Scientist: How does an antibody grip a surface where acidic and basic side chains lie among tyrosines and methionines, spread over helices and loops? That is the problem at this site on a bacterial DUF433 domain-containing protein.

The target sequence is: MSKESVIIEHIEITPGVLGGKPCISGHRIAVEYIAEMYLKMGISIEEIAGKYDLPLASVHAAMTYYYDHRQEIDRRTAESRARVEELKRNSPPSPLQEKLRAIRGE

The starting antibody Fv is: VH: QITLKESGPTLVKPTQTLTLTCTFSGFSLSTDRVGVSWIRQPPGKALEWLASITRKDQKFNNPSLKSRLTVTKDTSKNQVVLTMTNMDPVDTATYYCARTRKGTFKFGDFEVWGQGTLVTVSS VL: DIQMTQSPSSLSTSVGDRVTITCRASQGIDDSLAWYQQKPGKAPKLLIYAADDLQSGVASRFSGSGSGTDFTFTISSLQPEDVATYFCQQDFGLSVTFGQGTKLEIK

The predicted pose of the binder on its target:
């Protein structure tokens, strides 16, 4: 019997939900939203849990997941922002802009 | 049927403290995954969120007003109370209480509103 | 604090026309945006939440789209009862802010 990793119960990836971003299990709240609120906006773990009516364990698990995958999550966020900024500079709405919305909104 | 109703004074003098009570029915702020918020609207102007309280008694205040606002609840009476200190004529507005969508994880998405009460602040 | 800017501030159009109202957030708010209808002397009524989800009991001619900073509200075919002021509202982070409103009239 191999050892099994734990903590997965709090975080899930569901195809089609927010573009497959890691989320709090059973909710449409991406790990990167939690990280942005905590690290960039200075919002406490208790305030985040209160806002979303979540167990503190789920919010802490989101931050644990973020730190374990920080480079990948931050890279995806930066690439998504750059793509959106390029589309804004170059267009009225285009098929690509609609595709990016679908990826980010699903 | 879910209802909320605002009650309290309709006229206050500058510097006085305003206390408004939101009495609600048809849901529980101890067991339902909802929050209750206070929002105001000066005549002819945009809505302004004031404060929110959740079933778990977490409280959130508009940062531009935070030192003036206190929100509390009494779940046995189905009431949420807003206290706002140091009233000024610019605080003249219709004050609403509202409940979030059931099962949401946000203070927005105000699904059910009271009818509102106009509070005039006049010297 | 996250500012919401609505456009246009007022709009006059004909029954049956397509109506489009936009909101722009001063920073990314993902899909944390709602749309409300308010008639004179009444409290706001929630129409759209999570940018594009239709509230129960709201007519299917109303829709929303967008994510990030740019959001659009649409009435596919304007009806006489849709004369009202429309507001967007964000609730990202710890604050809630509303747009200035768009007054919609028929003519």
């Amino acid at each position: 019997m191999s050892k099994e990793s734990v903590i997965i119960e709090h975080i899930e990836i569901t195809p089609g939900v927010l573009g497959g971003k890691p989320c709090i299990s059973g909710h449409r709240i991406a790990v990167e939203y939690i990280a942005e609120m905590y690290l960039k906006m200075g919002i406490s773990i208790e305030e985040i849990a209160g806002k979303y009516d979540l167990p503190l364990a789920s919010v802490h698990a989101a931050m644990t997941y973020y730190y374990d995958h920080r480079q990948e999550i931050d890279r995806r966020t930066a690439e998504s922002r750059a793509r959106v900024e390029e589309l804004k500079r170059n267009s009225p709405p285009s098929p690509l802009q609609e595709k990016l919305r679908a990826i980010r909104g699903e | 049927q879910i209802t909320l109703k605002e009650s309290g004074p309709t006229l206050v003098k500058p510097t006085q403290t305003l206390t408004l009570t939101c009495t609600f029915s048809g849901f529980s702020l101890s067991t339902d995954r909802v929050g209750v918020s206070w929002i105001r609207q000066p005549p002819g102007k945009a809505l302004e969120w004031l404060a929110s309280i959740t079933r778990k008694d977490q409280k959130f205040n508009n940062p531009s007003l935070k030192s003036r606002l206190t929100v509390t609840k009494d779940t046995s009476k189905n009431q949420v109370v807003l206290t706002m200190t140091n009233m000024d004529p610019v605080d003249t507005a219709t004050y609403y209480c509202a409940r979030t969508r059931k099962g949401t994880f946000k203070f927005g998405d105000f699904e059910v509103w009271g009818q509102g009460t106009l509070v005039t602040v006049s010297s | 604090d996250i500012q919401m800017t609505q456009s246009p501030s007022s709009l006059s159009t004909s029954v049956g026309d397509r109506v489009t109202i936009t909101c722009r957030a001063s920073q990314g708010i993902d899909d944390s945006l709602a749309w409300y209808q308010q008639k004179p002397g009444k409290a706001p009524k929630l129409l759209i939440y999570a940018a594009d989800d239709l509230q129960s009991g709201v007519a299917s001619r109303f829709s929303g789209s967008g994510s990030g900073t740019d959001f659009t509200f649409t009435i596919s075919s304007l009806q006489p009862e849709d004369v009202a002021t429309y507001f967007c509202q964000q609730d990202f982070g710890l604050s809630v802010t509303f747009g200035q409103g768009t007054k919609l009239e028929i003519k």

Colleague: It has to suit both the charges and the greasy surfaces between them. Nothing here is measured; structures and binding effects alike are computed. Numbering is sequential along each chain, not by an antibody scheme.

Scientist: What does heavy-chain F105M, in CDR-H3, do in the first trial?

Colleague: Predicted binding is unchanged, so the start remains the running best. Phenylalanine rests against target His27, Ile29 and Tyr52, while methionine meets Tyr52 and Asp53. Heavy-chain Phe60 also leaves target Lys51. The ring at 105 seems dispensable.

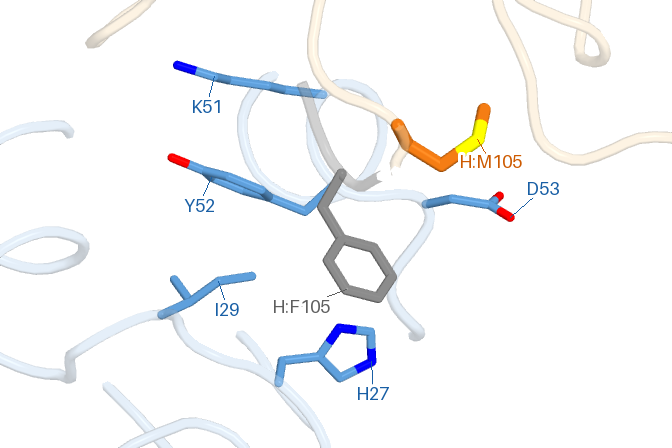
Heavy-chain F105M near target His27, Ile29, Tyr52 and Asp53, with the old side chain gray, the new one orange and target residues blue. Dashes in these pictures mark polar contacts in a single prediction; a bond that most other predictions lack is treated as absent in the text.

Scientist: And light-chain G93D, in CDR-L3?

Colleague: It is predicted to impair binding severely and is dropped. The glycine backbone hydrogen-bonds to target Lys51. The aspartate variant cannot be placed reliably, so its contacts offer no explanation.

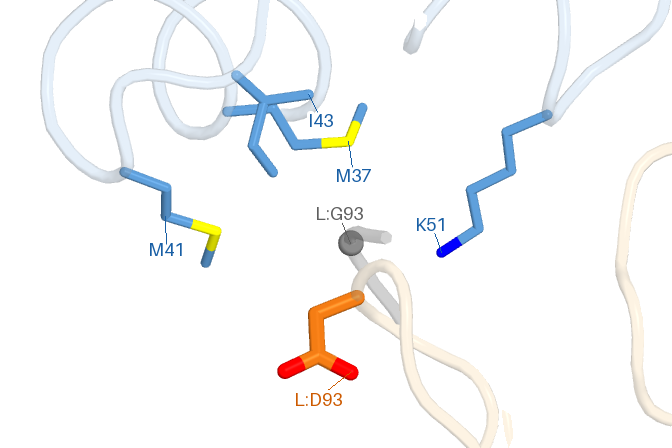
Light-chain G93D near target Met41, Ile43 and Lys51.

Scientist: What about heavy-chain Q58K in CDR-H2 with light-chain F92H in CDR-L3?

Colleague: Predicted binding is about the same, and neither is kept. Lysine only grazes target Gly50, where glutamine sits snugly. Histidine retains phenylalanine's contact with target Met41 but not Glu36, and the antibody shifts. The contacts don't show why these losses cost so little.

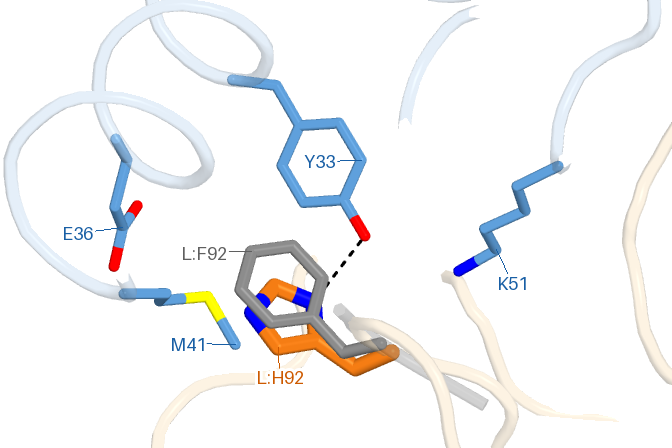
Light-chain F92H near target Glu36 and Met41.

Scientist: Suppose heavy-chain T104D in CDR-H3 comes with light-chain D30L in CDR-L1?

Colleague: The pair is predicted to improve binding and becomes the running best. Threonine has no lasting contact, whereas aspartate hydrogen-bonds to target His27 and the Arg28 backbone, and touches Ile29. Leucine extends the contact at 30 from target Tyr33 to Glu32 and Glu36, and light-chain Asp31 gains a hydrogen bond to that tyrosine. Removing a negative charge beside glutamates plausibly helps, but neither substitution can take sole credit.

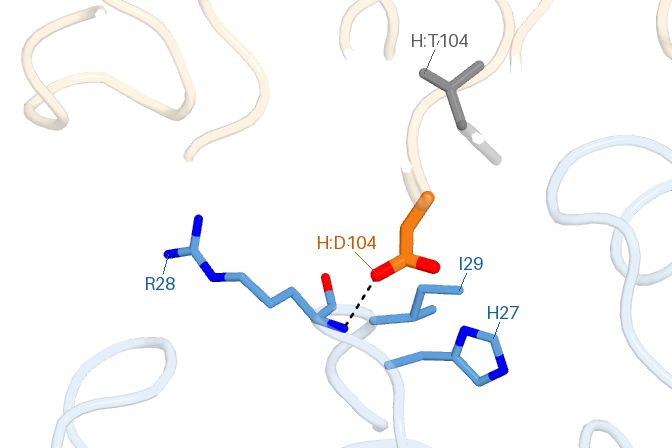
Heavy-chain T104D near target His27, Arg28 and Ile29.

Scientist: On that background, how does light-chain F92M fare?

Colleague: It is favored by the calculation and carried forward. Phenylalanine lies against target Tyr33, Glu36, Met37 and Met41. Methionine gives up Met41 but hydrogen-bonds through its backbone to target Lys51, which heavy-chain Phe105 and light-chain Leu94 now touch too. A flexible side chain may let the loop settle better in this setting.

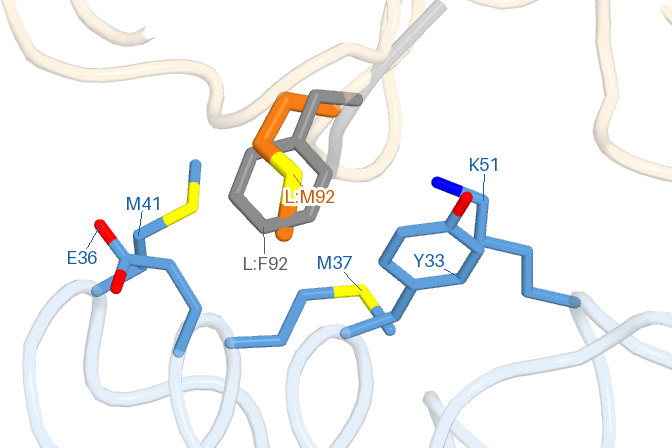
Light-chain F92M near target Tyr33, Glu36, Met37, Met41 and Lys51.

Scientist: What of heavy-chain R55I, in CDR-H2, with light-chain G93W?

Colleague: Predicted binding is sharply reduced, so both are discarded. Arginine forms a salt bridge with target Asp53, which isoleucine scarcely reaches. Tryptophan preserves glycine's backbone bond to target Lys51 and adds contact with Met41. The lost charge pair, the added bulk or both could be responsible.

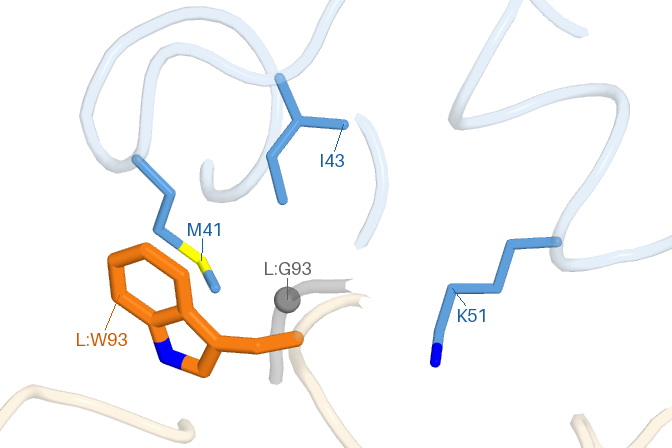
Light-chain G93W near target Met41, Ile43 and Lys51.

Scientist: How about light-chain L30S alone?

Colleague: That is predicted to diminish binding, and leucine stays. Serine hydrogen-bonds to target Glu32 but surrenders leucine's spread across Glu32, Tyr33 and Glu36. Light-chain Met92 also loses its backbone bond to target Lys51. Covering this helix seems to matter more than a polar bond to it.

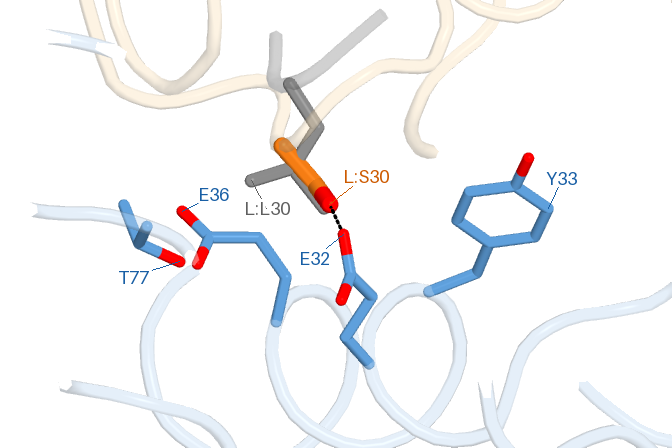
Light-chain L30S near target Glu32, Tyr33 and Glu36.

Scientist: And light-chain L30F?

Colleague: Predicted binding holds level, leaving the running best in place. Phenylalanine covers the same target residues as leucine. Heavy-chain Asp104 gains a hydrogen bond to target His27, while heavy-chain Arg33 and light-chain Asp31 lose some packing. The light-chain Met92 backbone bond goes here too, so its loss alone probably doesn't explain the serine result.

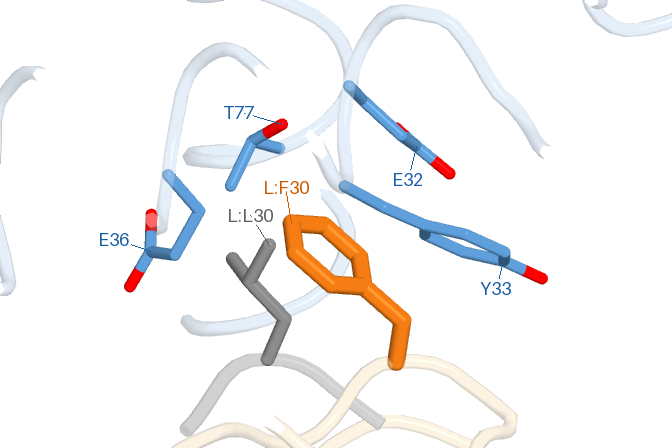
Light-chain L30F near target Glu32, Tyr33 and Glu36.

Scientist: What does heavy-chain F105M do on the present background?

Colleague: Again predicted binding is unchanged, and it isn't adopted. Methionine keeps target Tyr52 and trades Lys51 for Asp53, while light-chain Met92 loses its backbone bond. Either hydrophobic side chain appears adequate beside that tyrosine.

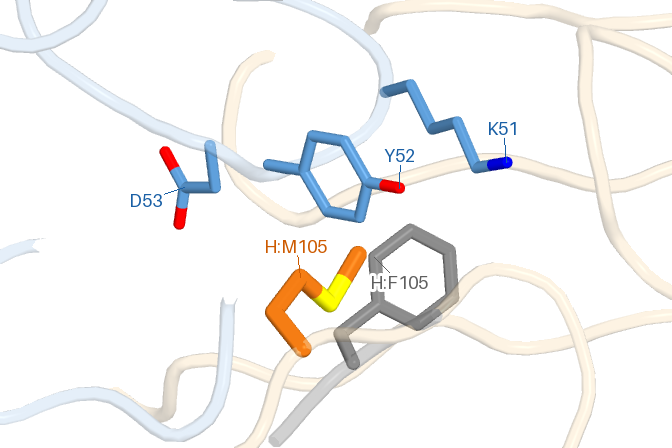
Heavy-chain F105M near target Lys51, Tyr52 and Asp53.

Scientist: What happens with heavy-chain G103N in CDR-H3 and light-chain L94Y in CDR-L3?

Colleague: The calculation disfavors them, and neither stays. Glycine brushes target His27, while asparagine finds no stable partner. Leucine nestles against target Ile43, Glu47 and Lys51, but tyrosine holds only Glu47. Heavy-chain Phe60 picks up that glutamate, and heavy-chain Arg33 loses packing against target His27. A poorer fit at 94 is plausible, though losing glycine's flexibility could also matter.

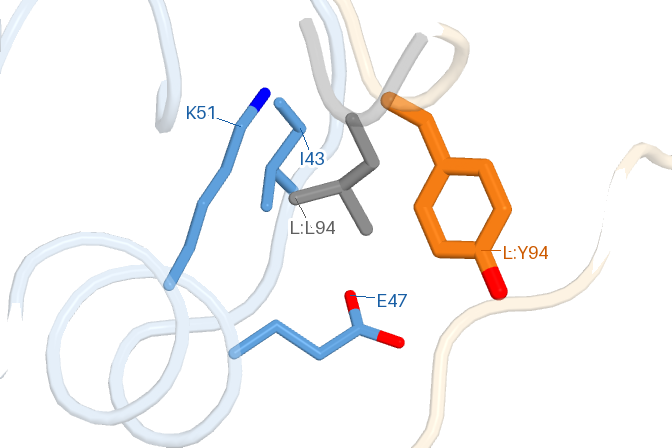
Light-chain L94Y near target Ile43, Glu47 and Lys51.

Scientist: And light-chain D31Y, in CDR-L1?

Colleague: Predicted binding is reduced, so aspartate remains. It makes a salt bridge with target Lys21 and a hydrogen bond to Tyr33. Tyrosine instead leans on target Leu18 and Tyr33 and bonds to the Ala30 backbone. The pose moves: heavy-chain Asp104 bonds to target His27 as heavy-chain Arg33 lets go, and heavy-chain Phe60 leaves target Gly50. The bulky ring may be displacing the antibody.

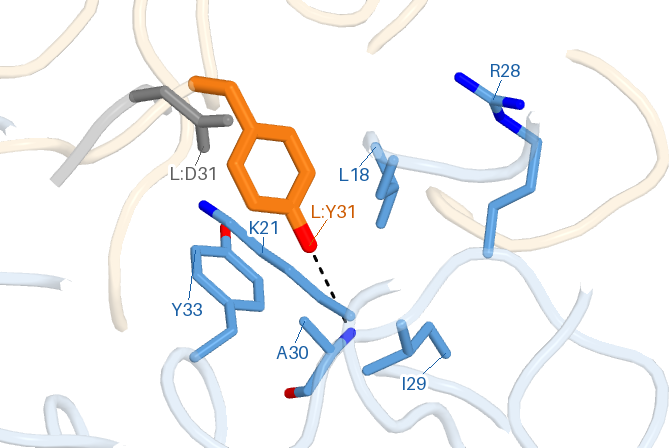
Light-chain D31Y near target Leu18, Lys21, Ala30 and Tyr33.

Scientist: Take heavy-chain K56N and F105L with light-chain D31S and Y49S. What then?

Colleague: Predicted binding is essentially unchanged, and none is retained. In CDR-H2, asparagine replaces lysine's salt bridge to target Asp53 with a hydrogen bond. Leucine keeps target Tyr52 but not Lys51. Serine at 31 hardly reaches target Lys21 or Tyr33, and framework position 49 only skims target Arg28 either way. So the salt bridge from 31 looks expendable in this combination, suggesting that tyrosine's trouble there goes beyond lost charge.

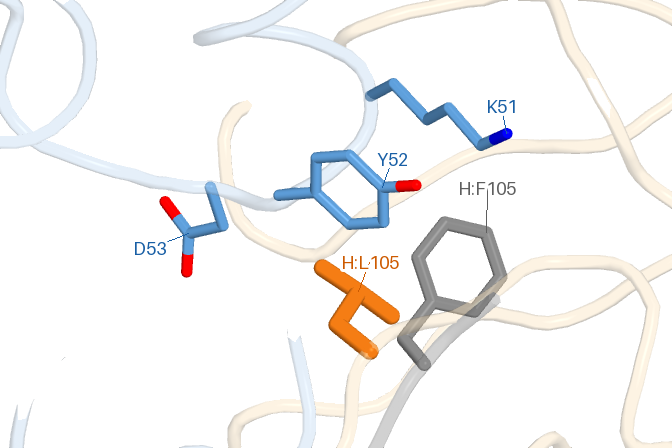
Heavy-chain F105L near target Lys51, Tyr52 and Asp53.

Scientist: How does heavy-chain R55V do alongside light-chain L94Y?

Colleague: It is a pairing predicted to diminish binding greatly, and it is set aside. Valine cannot reproduce arginine's salt bridge to target Asp53. Tyrosine touches target Ile43 and hydrogen-bonds to Glu47 but lacks leucine's Lys51 contact. Heavy-chain Arg33 loses its bonds to target His27 and the Tyr52 backbone, although heavy-chain Phe105 reaches that histidine. Both trials removing heavy-chain Arg55 fare very poorly, which implicates it without isolating it.

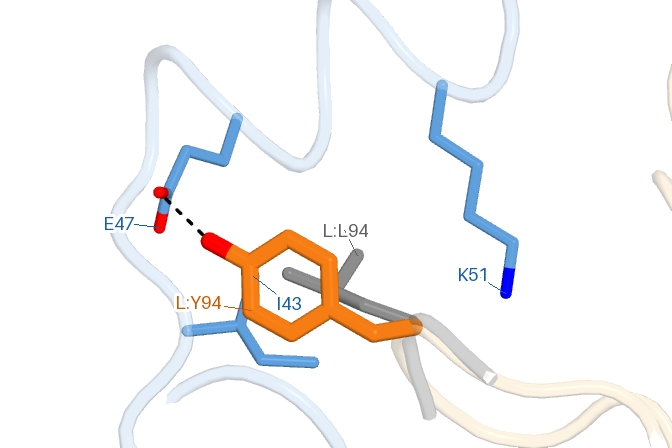
Light-chain L94Y near target Ile43, Glu47 and Lys51.

Scientist: What about heavy-chain T54S and D104M with light-chain L30M and M92F?

Colleague: This set is disfavored by the calculation, and the running best stands. Methionine at 104 touches target Arg28 and Ile29 but lacks aspartate's bond to the Arg28 backbone, one possible cause. Position 54, in CDR-H2, loses a faint contact with target Gly50, while 30 keeps its partners. Phenylalanine at 92 gains target Met41 but loses Tyr33 and the Lys51 bond. The pose shifts, and light-chain Asp31 and Leu94 lose packing too.

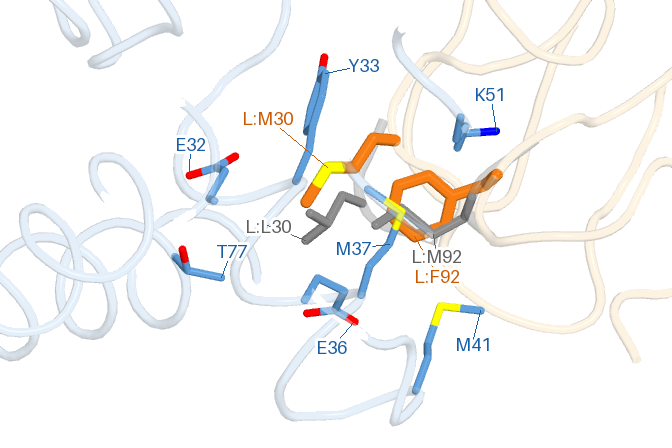
Light-chain M92F and L30M near target Glu32, Tyr33, Glu36, Met37 and Met41.

Scientist: And heavy-chain Q58S and F105M with light-chain L30F and M92F?

Colleague: Together they are predicted to boost binding, giving a new running best. Serine still meets target Gly50, and methionine keeps Tyr52 without Lys51. Phenylalanine at 30 covers target Glu32, Tyr33 and Glu36. The one at 92 forgoes the Lys51 bond but adds target Met41 to Tyr33, Glu36 and Met37. As the antibody shifts, target His27 passes from heavy-chain Arg33 to heavy-chain Asp104, and light-chain Asp31 loses some packing. The neighboring rings may cover the helix well jointly, but no single substitution is shown to be responsible.

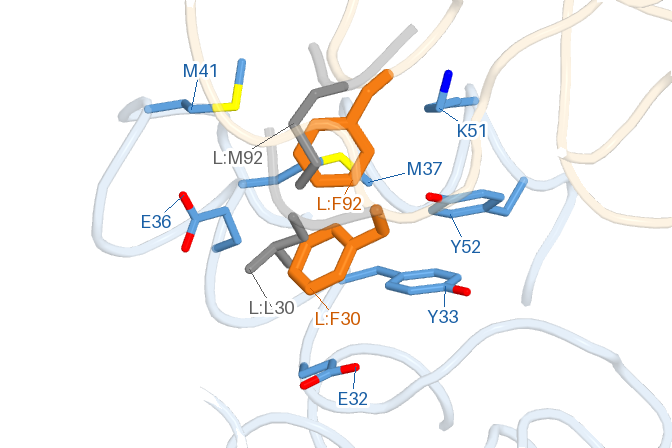
Light-chain M92F and L30F near target Glu32, Tyr33, Glu36, Met37 and Met41.

Scientist: From there, what do heavy-chain F60W, in CDR-H2, and light-chain F30N do?

Colleague: They are predicted to impair binding and are not kept. Tryptophan retains target Gly50 but exchanges Lys51 for Glu47. Asparagine touches target Tyr33 and hydrogen-bonds to Glu36, losing the ring's broader coverage. That echoes serine at 30, though tryptophan may contribute.

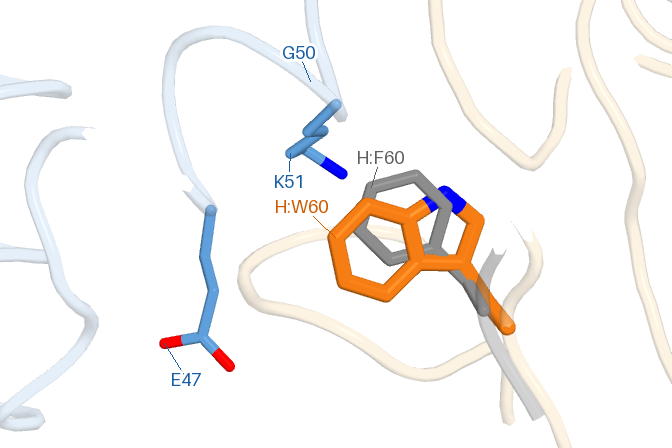
Heavy-chain F60W near target Glu47, Gly50 and Lys51.

Scientist: How about heavy-chain M105L with light-chain D91F, in CDR-L3?

Colleague: Predicted binding is much the same, so the running best holds. Leucine contacts target Asp53 in place of Tyr52. Position 91 bonds to target Lys51 through its backbone with either residue, which may explain why such a different side chain is tolerated.

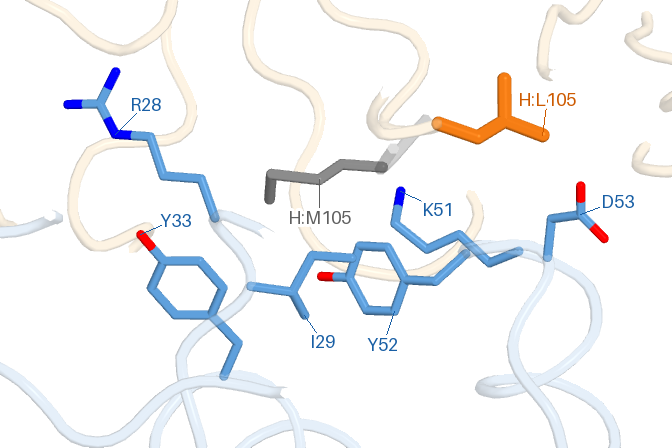
Heavy-chain M105L near target Lys51, Tyr52 and Asp53.

Scientist: Which design is best overall?

Colleague: The one carrying heavy-chain Q58S, T104D and F105M and light-chain D30F, with light-chain Phe92 restored. Its predicted binding is greatly improved over the start, and its interface is modelled with confidence.

Its sequence is: VH: QITLKESGPTLVKPTQTLTLTCTFSGFSLSTDRVGVSWIRQPPGKALEWLASITRKDSKFNNPSLKSRLTVTKDTSKNQVVLTMTNMDPVDTATYYCARTRKGDMKFGDFEVWGQGTLVTVSS VL: DIQMTQSPSSLSTSVGDRVTITCRASQGIFDSLAWYQQKPGKAPKLLIYAADDLQSGVASRFSGSGSGTDFTFTISSLQPEDVATYFCQQDFGLSVTFGQGTKLEIK

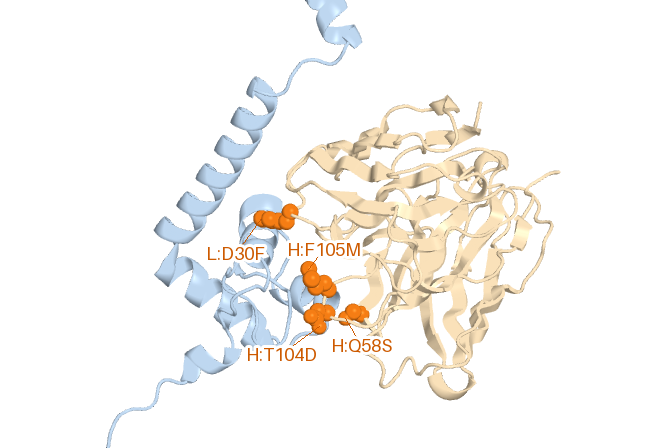
The whole final complex, with the target pale blue, the binder pale orange and side chains that differ from the start as orange spheres.

Scientist: So what does this target want from a binder?

Colleague: The predictions favor positive charge around target Asp53, supplied by heavy-chain Arg33, Arg55 and Lys56, though the lysine appears replaceable. They favor sizable hydrophobic side chains at light-chain 30 and 92 over the helical surface around target Tyr33, and apparently a hydrogen-bond acceptor at heavy-chain 104 for target His27 and the Arg28 backbone. Heavy-chain 105 accepts phenylalanine, methionine or leucine. Target Lys51 is held by heavy-chain Phe60 and Phe107 and the backbone of light-chain 91 and 93.

They disfavor small polar residues at light-chain 30, tyrosine at light-chain 31 and replacing light-chain Gly93. On the evidence of combined substitutions only, they also argue for keeping heavy-chain Arg55 and light-chain Leu94.